How does a small protein grip a surface where exposed hydrophobic side chains lie among arginines, lysines and bare loop backbone? That is the problem posed by this site on the ribonuclease P protein component from Leptolinea.

The target's sequence: MKRRFRLTRSNDIKRVRRAGKSYAHPLVVLVVSTASENTHRIAIITGKSVGGAVERNLIRRRLRAICDHLLPEMKPGFEAVLIARGPSQKAEFRDLENVVSSVFQRAGLINISNG

The starting binder, a 92-residue helical miniprotein: SELKRYLKVMLAFLQEEKKRAEEAGDADLAFFFSAYADIADALLENADSNPEVEEILAMFEQVFENGLKELGVDPEEMEKRFEEADAKYDAQ

Folding the sequences together gives this model.
Amino acid sequence: MKRRFRLTRSNDIKRVRRAGKSYAHPLVVLVVSTASENTHRIAIITGKSVGGAVERNLIRRRLRAICDHLLPEMKPGFEAVLIARGPSQKAEFRDLENVVSSVFQRAGLINISNG
Amino acid sequence: SELKRYLKVMLAFLQEEKKRAEEAGDADLAFFFSAYADIADALLENADSNPEVEEILAMFEQVFENGLKELGVDPEEMEKRFEEADAKYDAQ
Repeated sequence: MKRRFRLTRSNDIKRVRRAGKSYAHPLVVLVVSTASENTHRIAIITGKSVGGAVERNLIRRRLRAICDHLLPEMKPGFEAVLIARGPSQKAEFRDLENVVSSVFQRAGLINISNG
Repeated sequence: SELKRYLKVMLAFLQEEKKRAEEAGDADLAFFFSAYADIADALLENADSNPEVEEILAMFEQVFENGLKELGVDPEEMEKRFEEADAKYDAQ
């Protein structure tokens, strides 16, 4: 594996040092790293396993809406990538919402409350 | 592009490793490689349109290495097998 791509460009060492952990579910994968200070950055990406452009845009918008709803409950100081997997395209919205909440909880990023 | 070639090799490698884990009956490892293949697929699909893909790839590689360690897989052995996949890809 070429080390150049693993570290991207020179001087990216602090981003590598903040790499955290992944939390996989059949519907999504959450990849998290810590960030400095009060940053909340969540990127949502989809691949060909989800389907064509229409399907990918729809699932991305659903996941964005879910993340926006959960954002007030999230702890500060992280960067995350949420990846839609193929089965998420067929999931009911309520099930997708529960799954996304659960992976953020597993990552310790959501303050636990009565719901 | 060099980034897209790298991501294509990574996707093929992860799919091969998923298949090996399935054949060995190691469901946890197969699930791990399947999840990471989906990440590589997503990065590849977004490589031209999302300027953050290289940053995301750096995060993915570190998290992948940590996940291998948690599953008891030697990262150096995985790197060796990736280099073999890389060479195989060029030979096609």

Each mutant changes the parent sequence, meaning the best binder so far. All structures and outcomes here reflect a computed view of the interface, and none is a laboratory measurement.

The binder's Asp38 pairs with target Arg85, its Ala42 and Asn46 meet target Ile45 and Thr46, and its Asn66 grazes target Gly20. What is the call on D38E, A42N, N46L and N66Q: keep, cut or indifferent?

Cut; predicted binding is far worse. No reliable placement emerges, perhaps because Asn42 crowds a close fit and Leu46 cannot replace a side-chain hydrogen bond to the target's backbone.

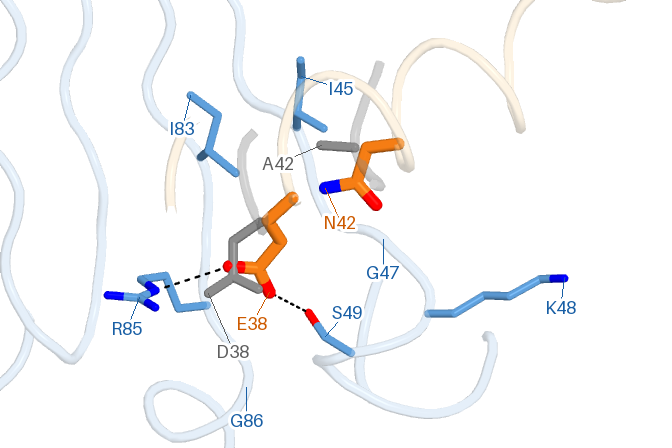
D38E and A42N near target Ile45 and Arg85, with old side chains gray, new ones orange and target residues blue. Each close-up shows one of several predicted models, with close polar atoms joined by dashes; the text follows the consensus of the predictions, so the two can differ.

On binder helix 3, Glu54 brushes target Thr8 and Arg9, while Glu70 forms a salt bridge with target Lys21. Would E54H with E70W make the binder better?

Probably not; it looks far worse. Neither new residue holds a contact, and binder Ile39 leaves target Val29. Losing negative charge beside a basic surface may be responsible.

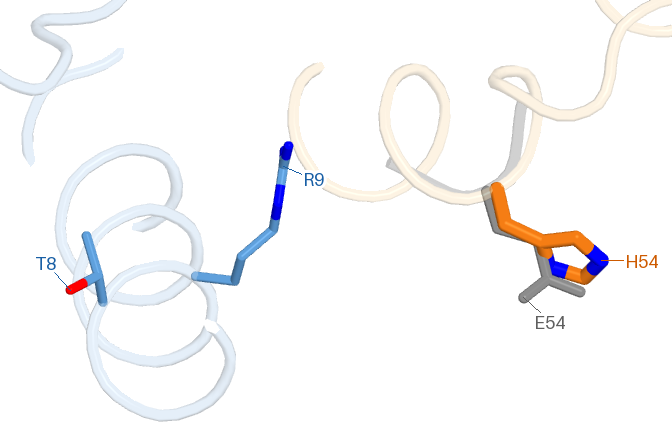
E54H beside target Thr8 and Arg9.

Binder Glu2 skims target Arg4, Asp41 hydrogen-bonds to target Lys48 and Ser49, Ala42 rests against target Ile45, and Glu55 pairs with target Arg41. Do E2V, D41E, A42G and E55A leave affinity intact?

No, predicted affinity drops sharply. The complex has no dependable arrangement. The longer Glu41 may overshoot its partners, and glycine may loosen helix 2.

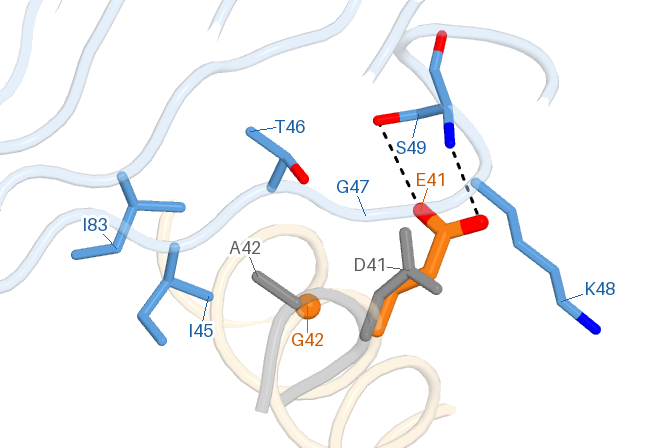
D41E and A42G along the target stretch from Ile45 to Ser49.

D41N and E70W replace the binder acids that meet the target's Lys48 backbone and Lys21, respectively. Is my colleague right that this mutant binds more poorly?

Yes, far more poorly, by prediction. The binder sits differently, with neither new residue engaged. Since backbone NH groups at a helix start welcome negative charge, neutral Asn41 is plausibly a weaker anchor.

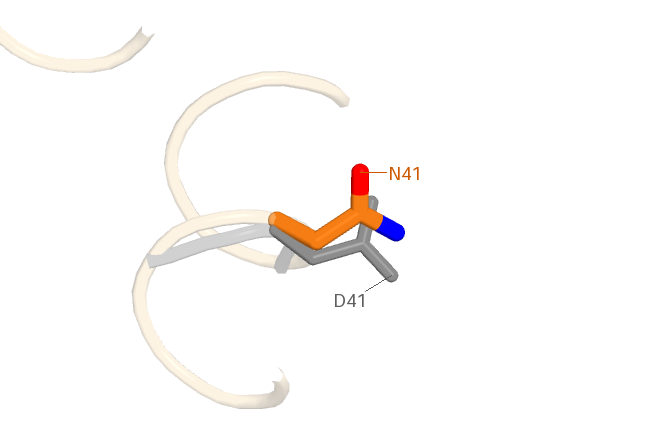
D41N, with the old binder laid onto the new pose.

On binder helix 3, Ala58 has no lasting partner, while Val63 lies against target Gly20, Lys21, Ser22 and Val31. Keep, cut or indifferent for A58E with V63A?

Keep; predicted binding improves, and this becomes the parent sequence. Glu58 reaches target Leu7, Ala63 retains target Gly20 and Lys21, and binder Met59 gains target Val32 and Glu79. A smaller residue at 63 may let the helix settle closer.

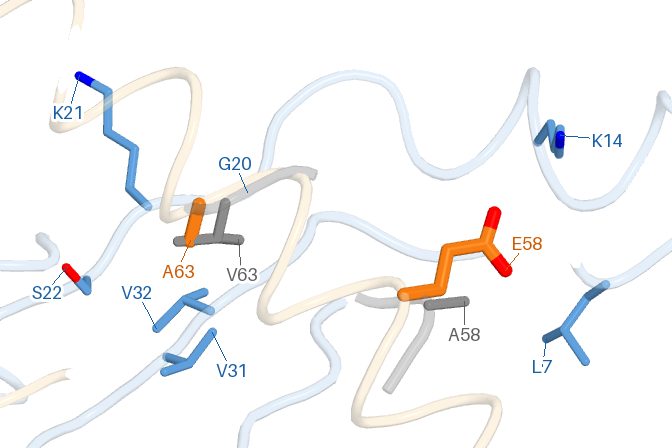
V63A and A58E with target Leu7, Gly20, Lys21 and Val31.

Binder Arg5 sits near the like-charged target Arg4, Ala35 grazes target Ala24 and Val29, Ala42 meets target Ile45, and Ile56 covers target Val81. Would R5G, A35Y, A42G and I56L improve the binder?

Probably not; it looks much worse. No convincing complex forms. Tyrosine may be too large at 35, and glycine again removes the methyl group at 42.

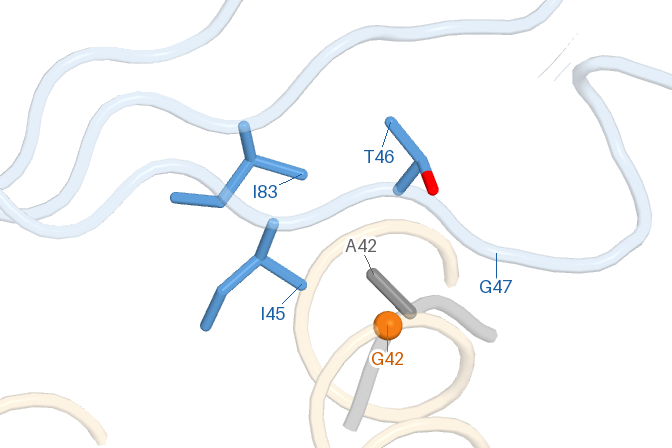
A42G beside target Ile45, Thr46 and Ile83.

Binder Leu43 touches target Ile45 and Asn46 hydrogen-bonds to the target's Thr46 backbone, while binder Ala24 and Asp28 lack steady partners. Does affinity survive A24E, D28L, L43F and N46D?

No, computed affinity falls steeply. Phe43 still meets target Ile45, but Asp46 only brushes it. The backbone hydrogen bond disappears, possibly because aspartate lacks asparagine's donor group.

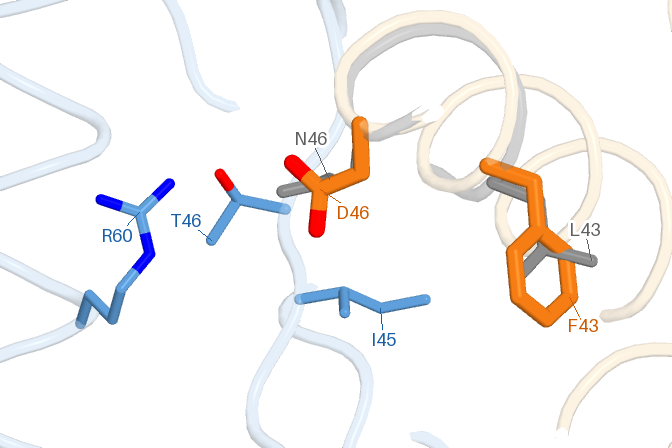
N46D and L43F near target Ile45, Thr46 and Arg60.

Binder Glu2 is now unengaged, and Ala35 lightly touches target Ala24, Val29 and Arg85. Is it true that E2L with A35E binds more poorly than the parent sequence?

Yes, predicted binding is far weaker. Glu35 hydrogen-bonds to target Ser22 and presses on target Ala24 and Val29, but binder Phe31 loses target His25 and Pro26, and binder Tyr6 loses target Phe5. Added bulk at 35 may displace existing contacts.

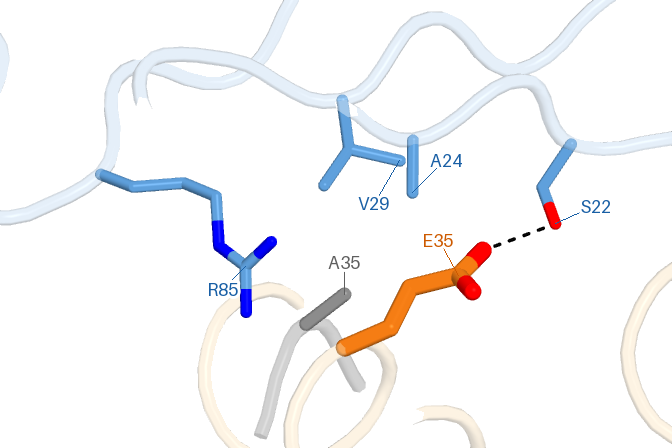
A35E among target Ser22, Ala24 and Val29.

Binder Tyr6 leans on target Phe5, and Ala63 on target Gly20 and Lys21. What is the verdict on Y6F with A63V?

Cut; modelled binding worsens. Phe6 merely skims target Arg4. Val63 regains target Ser22 and Val31, but the binder shifts and its Asn66 loses a hydrogen bond to the target's Gly20 backbone. Either change could cause the shift.

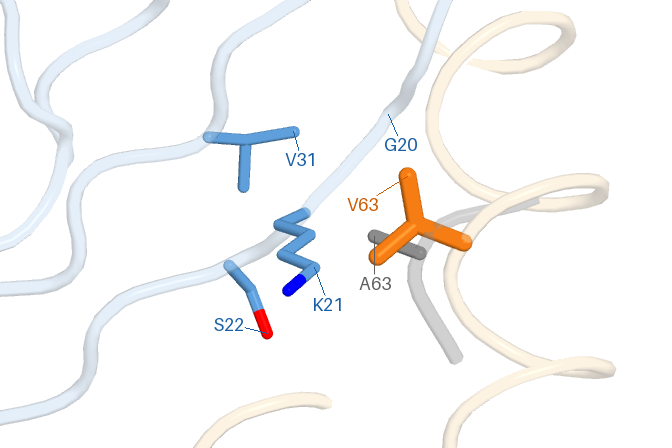
A63V against target Gly20, Lys21, Ser22 and Val31.

Binder Asp38 and Asp86 form salt bridges with target Arg85 and Arg4, respectively. Would D38Y with D86W make a better binder?

Probably not; the prediction is far worse. The binder finds no trustworthy position, likely because bulky aromatics cannot replace those charge pairs.

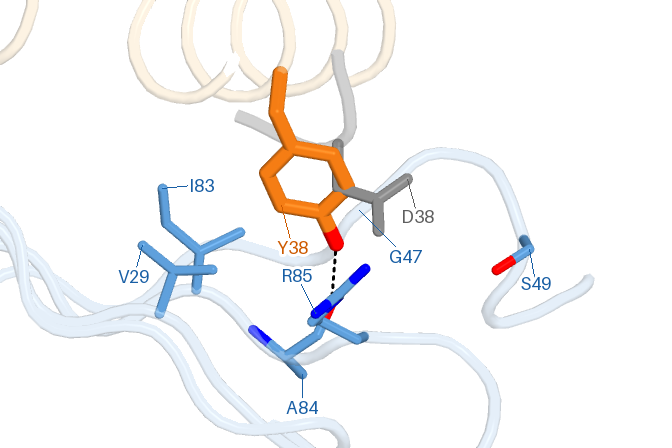
D38Y near target Val29, Ile83 and Arg85.

Binder Ala35 sits just within reach of target Ala24 and Val29, and Ala63 meets target Gly20 and Lys21. Do A35V and A63V preserve affinity?

No, expected affinity drops. Both valines touch more of the target, yet binder Phe31 loses target His25 and Pro26, and binder Tyr36 stops resting on target Ser22. The branched side chains may act as wedges.

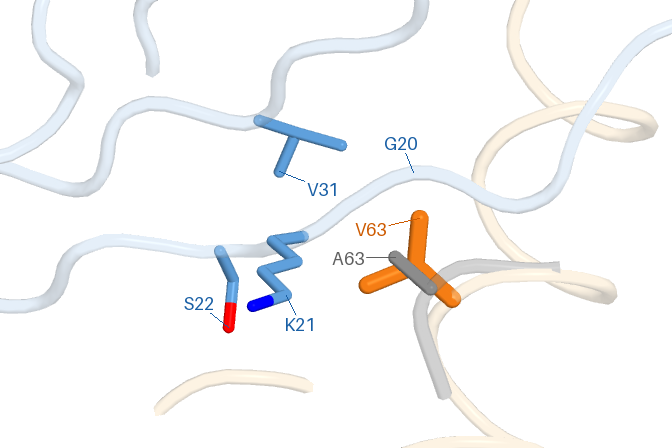
A63V with target Gly20 through Ser22 and Val31.

Binder Phe60 grazes target Val31, Gln62 grazes target Arg17 and Gly20, and binder Glu61 and Glu83 hold no contact. Do F60M, E61T, Q62D and E83D weaken binding, as my colleague suspects?

No, predicted binding is stronger, making this the parent sequence. Met60 still skims target Val31, and Thr61 meets target Leu7 and Thr8. Binder Asp62, Asp83 and Glu58 pair with target Arg17, Arg3 and Arg15, respectively. Better charge pairing probably helps, though no single change can be credited.

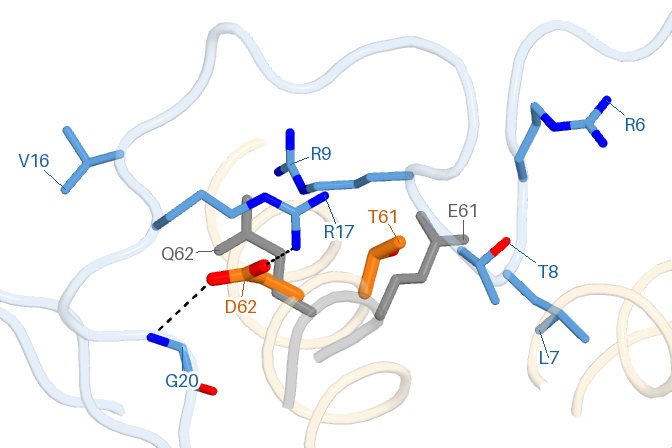
Q62D and E61T near target Leu7, Thr8 and Arg17.

Binder Ile39 nestles against target Val29 and Ile83, and Ala63 against target Gly20 and Lys21. Should I39M with A63L be kept, cut or treated as neutral?

Cut; computed binding worsens greatly. Met39 keeps the same partners and Leu63 adds target Ser22, but the binder moves and its Leu43 leaves target Ile45. The longer side chains may overfill the interface.

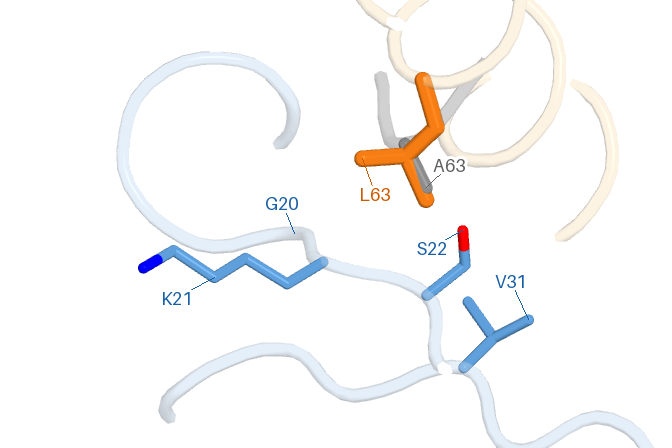
A63L beside target Gly20, Lys21 and Ser22.

Binder Ile39 covers target Val29 and Ile83, while Phe82, on helix 4, lies against target Arg3 and Leu7. Would I39W with F82I help?

Probably not; it looks far worse. Trp39 trades target Val29 for Val31, Ile82 only brushes target Met1, and binder Asp38 loses its packing against target Arg85. Tryptophan may fit this hydrophobic patch less neatly than isoleucine.

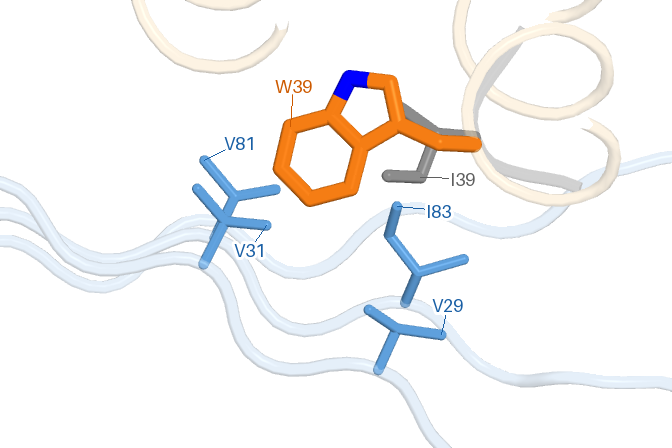
I39W over target Val29, Val31, Val81 and Ile83.

Binder Phe31 rests on target Ala24, His25 and Pro26, and Met60 skims target Val31. Do F31Y and M60N leave affinity intact?

No, predicted affinity drops greatly. Asn60 still skims target Val31, while Tyr31 hydrogen-bonds to target Arg85 and abandons His25 and Pro26. Its hydroxyl may draw the ring out of place.

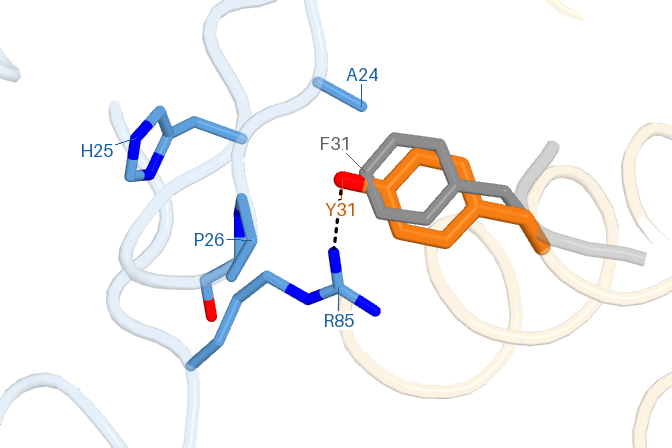
F31Y with target Ala24, His25, Pro26 and Arg85.

Binder Asp38 pairs with target Arg85, Glu45 with target Arg56, and binder Glu79 with target Arg3 and Arg6, while Leu57 touches target Phe5. Is my colleague right to expect weaker binding from D38T, E45D, L57M and E79Y?

Yes, modelled binding is weaker. Thr38 hydrogen-bonds to target Arg85, Asp45 keeps its salt bridge but loses target Lys48, Met57 retains target Phe5, and Tyr79 disengages. The lost charges at binder positions 38 and 79 are plausible causes.

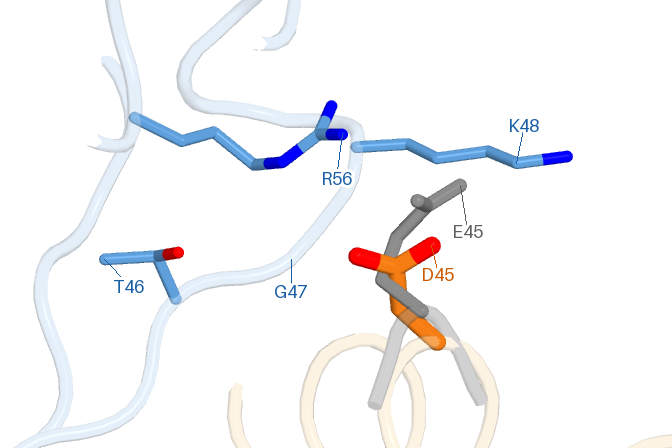
E45D near target Gly47, Lys48 and Arg56.

Binder Tyr36 both leans on and hydrogen-bonds to target Ser22, whereas Tyr89 has no regular partner. What is the call on Y36H with Y89F?

Keep; predicted binding improves, and both changes enter the parent sequence. His36 preserves the hydrogen bond, Phe89 stays unengaged, and binder Ala63 gains target Ser22, although binder Glu58 loses target Arg15. The smaller ring at 36 may allow a closer fit.

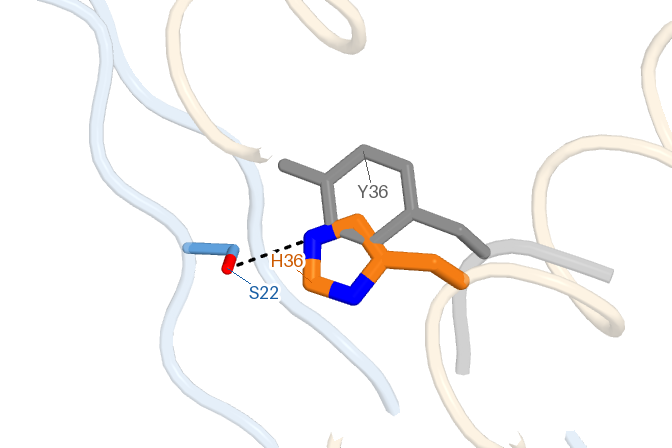
Y36H beside target Ser22.

Binder Glu55 now pairs with target Arg18 but lies near the like-charged target Glu79, and binder Pro75 holds no contact. Would E55Q with P75I make the binder better?

Probably not; it looks about unchanged, so the parent sequence stays. Gln55 hydrogen-bonds to target Glu79, and relief from repulsion may offset the lost salt bridge.

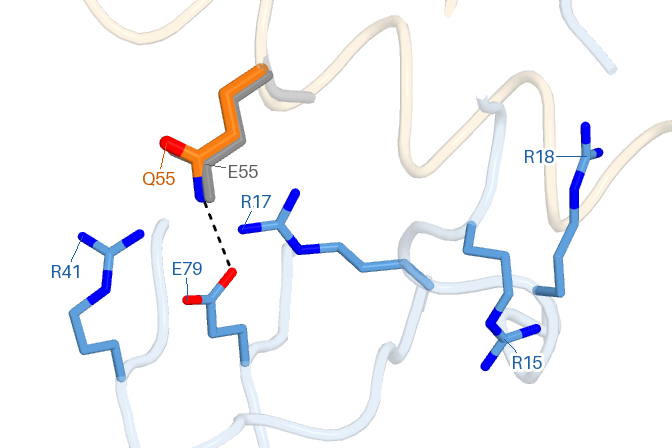
E55Q among target Arg18, Arg41 and Glu79.

The best design carries Y36H, A58E, F60M, E61T, Q62D, V63A, E83D and Y89F. It has a confidently modelled interface and is predicted to bind far better than the start.

Its sequence: SELKRYLKVMLAFLQEEKKRAEEAGDADLAFFFSAHADIADALLENADSNPEVEEILEMMTDAFENGLKELGVDPEEMEKRFDEADAKFDAQ

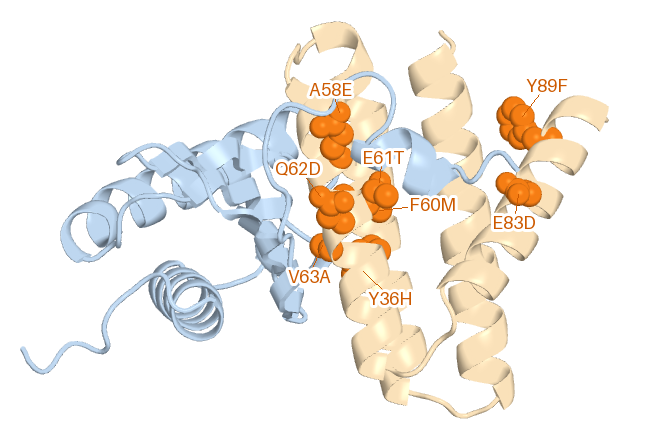
The final complex, with the target pale blue, the binder pale orange and side chains that differ from the start as orange spheres.

What, then, does this target want? The predictions favor a closely fitted hydrophobic center, with binder Ile39, Ala42, Leu43, Ile56 and Met59 over the target's strands and Phe31 against target His25 and Pro26. They favor acids around it: Asp38 for target Arg85, Asp41 for the target's Lys48 and Ser49 backbone, and Glu45 for target Arg56. Acids on helices 3 and 4 also suit the basic rim, though their partners vary between models. Binder Ser34, His36, Asn46 and Asn66 supply hydrogen bonds.

The predictions also favor alanine at binder positions 35, 42 and 63, and disfavor longer or bulkier residues at 39 or the loss of the acids at 38 and 41. Because every mutant combines changes, these preferences are inferences, but a side chain that gains contacts while its neighbors lose theirs is repeatedly a poor trade.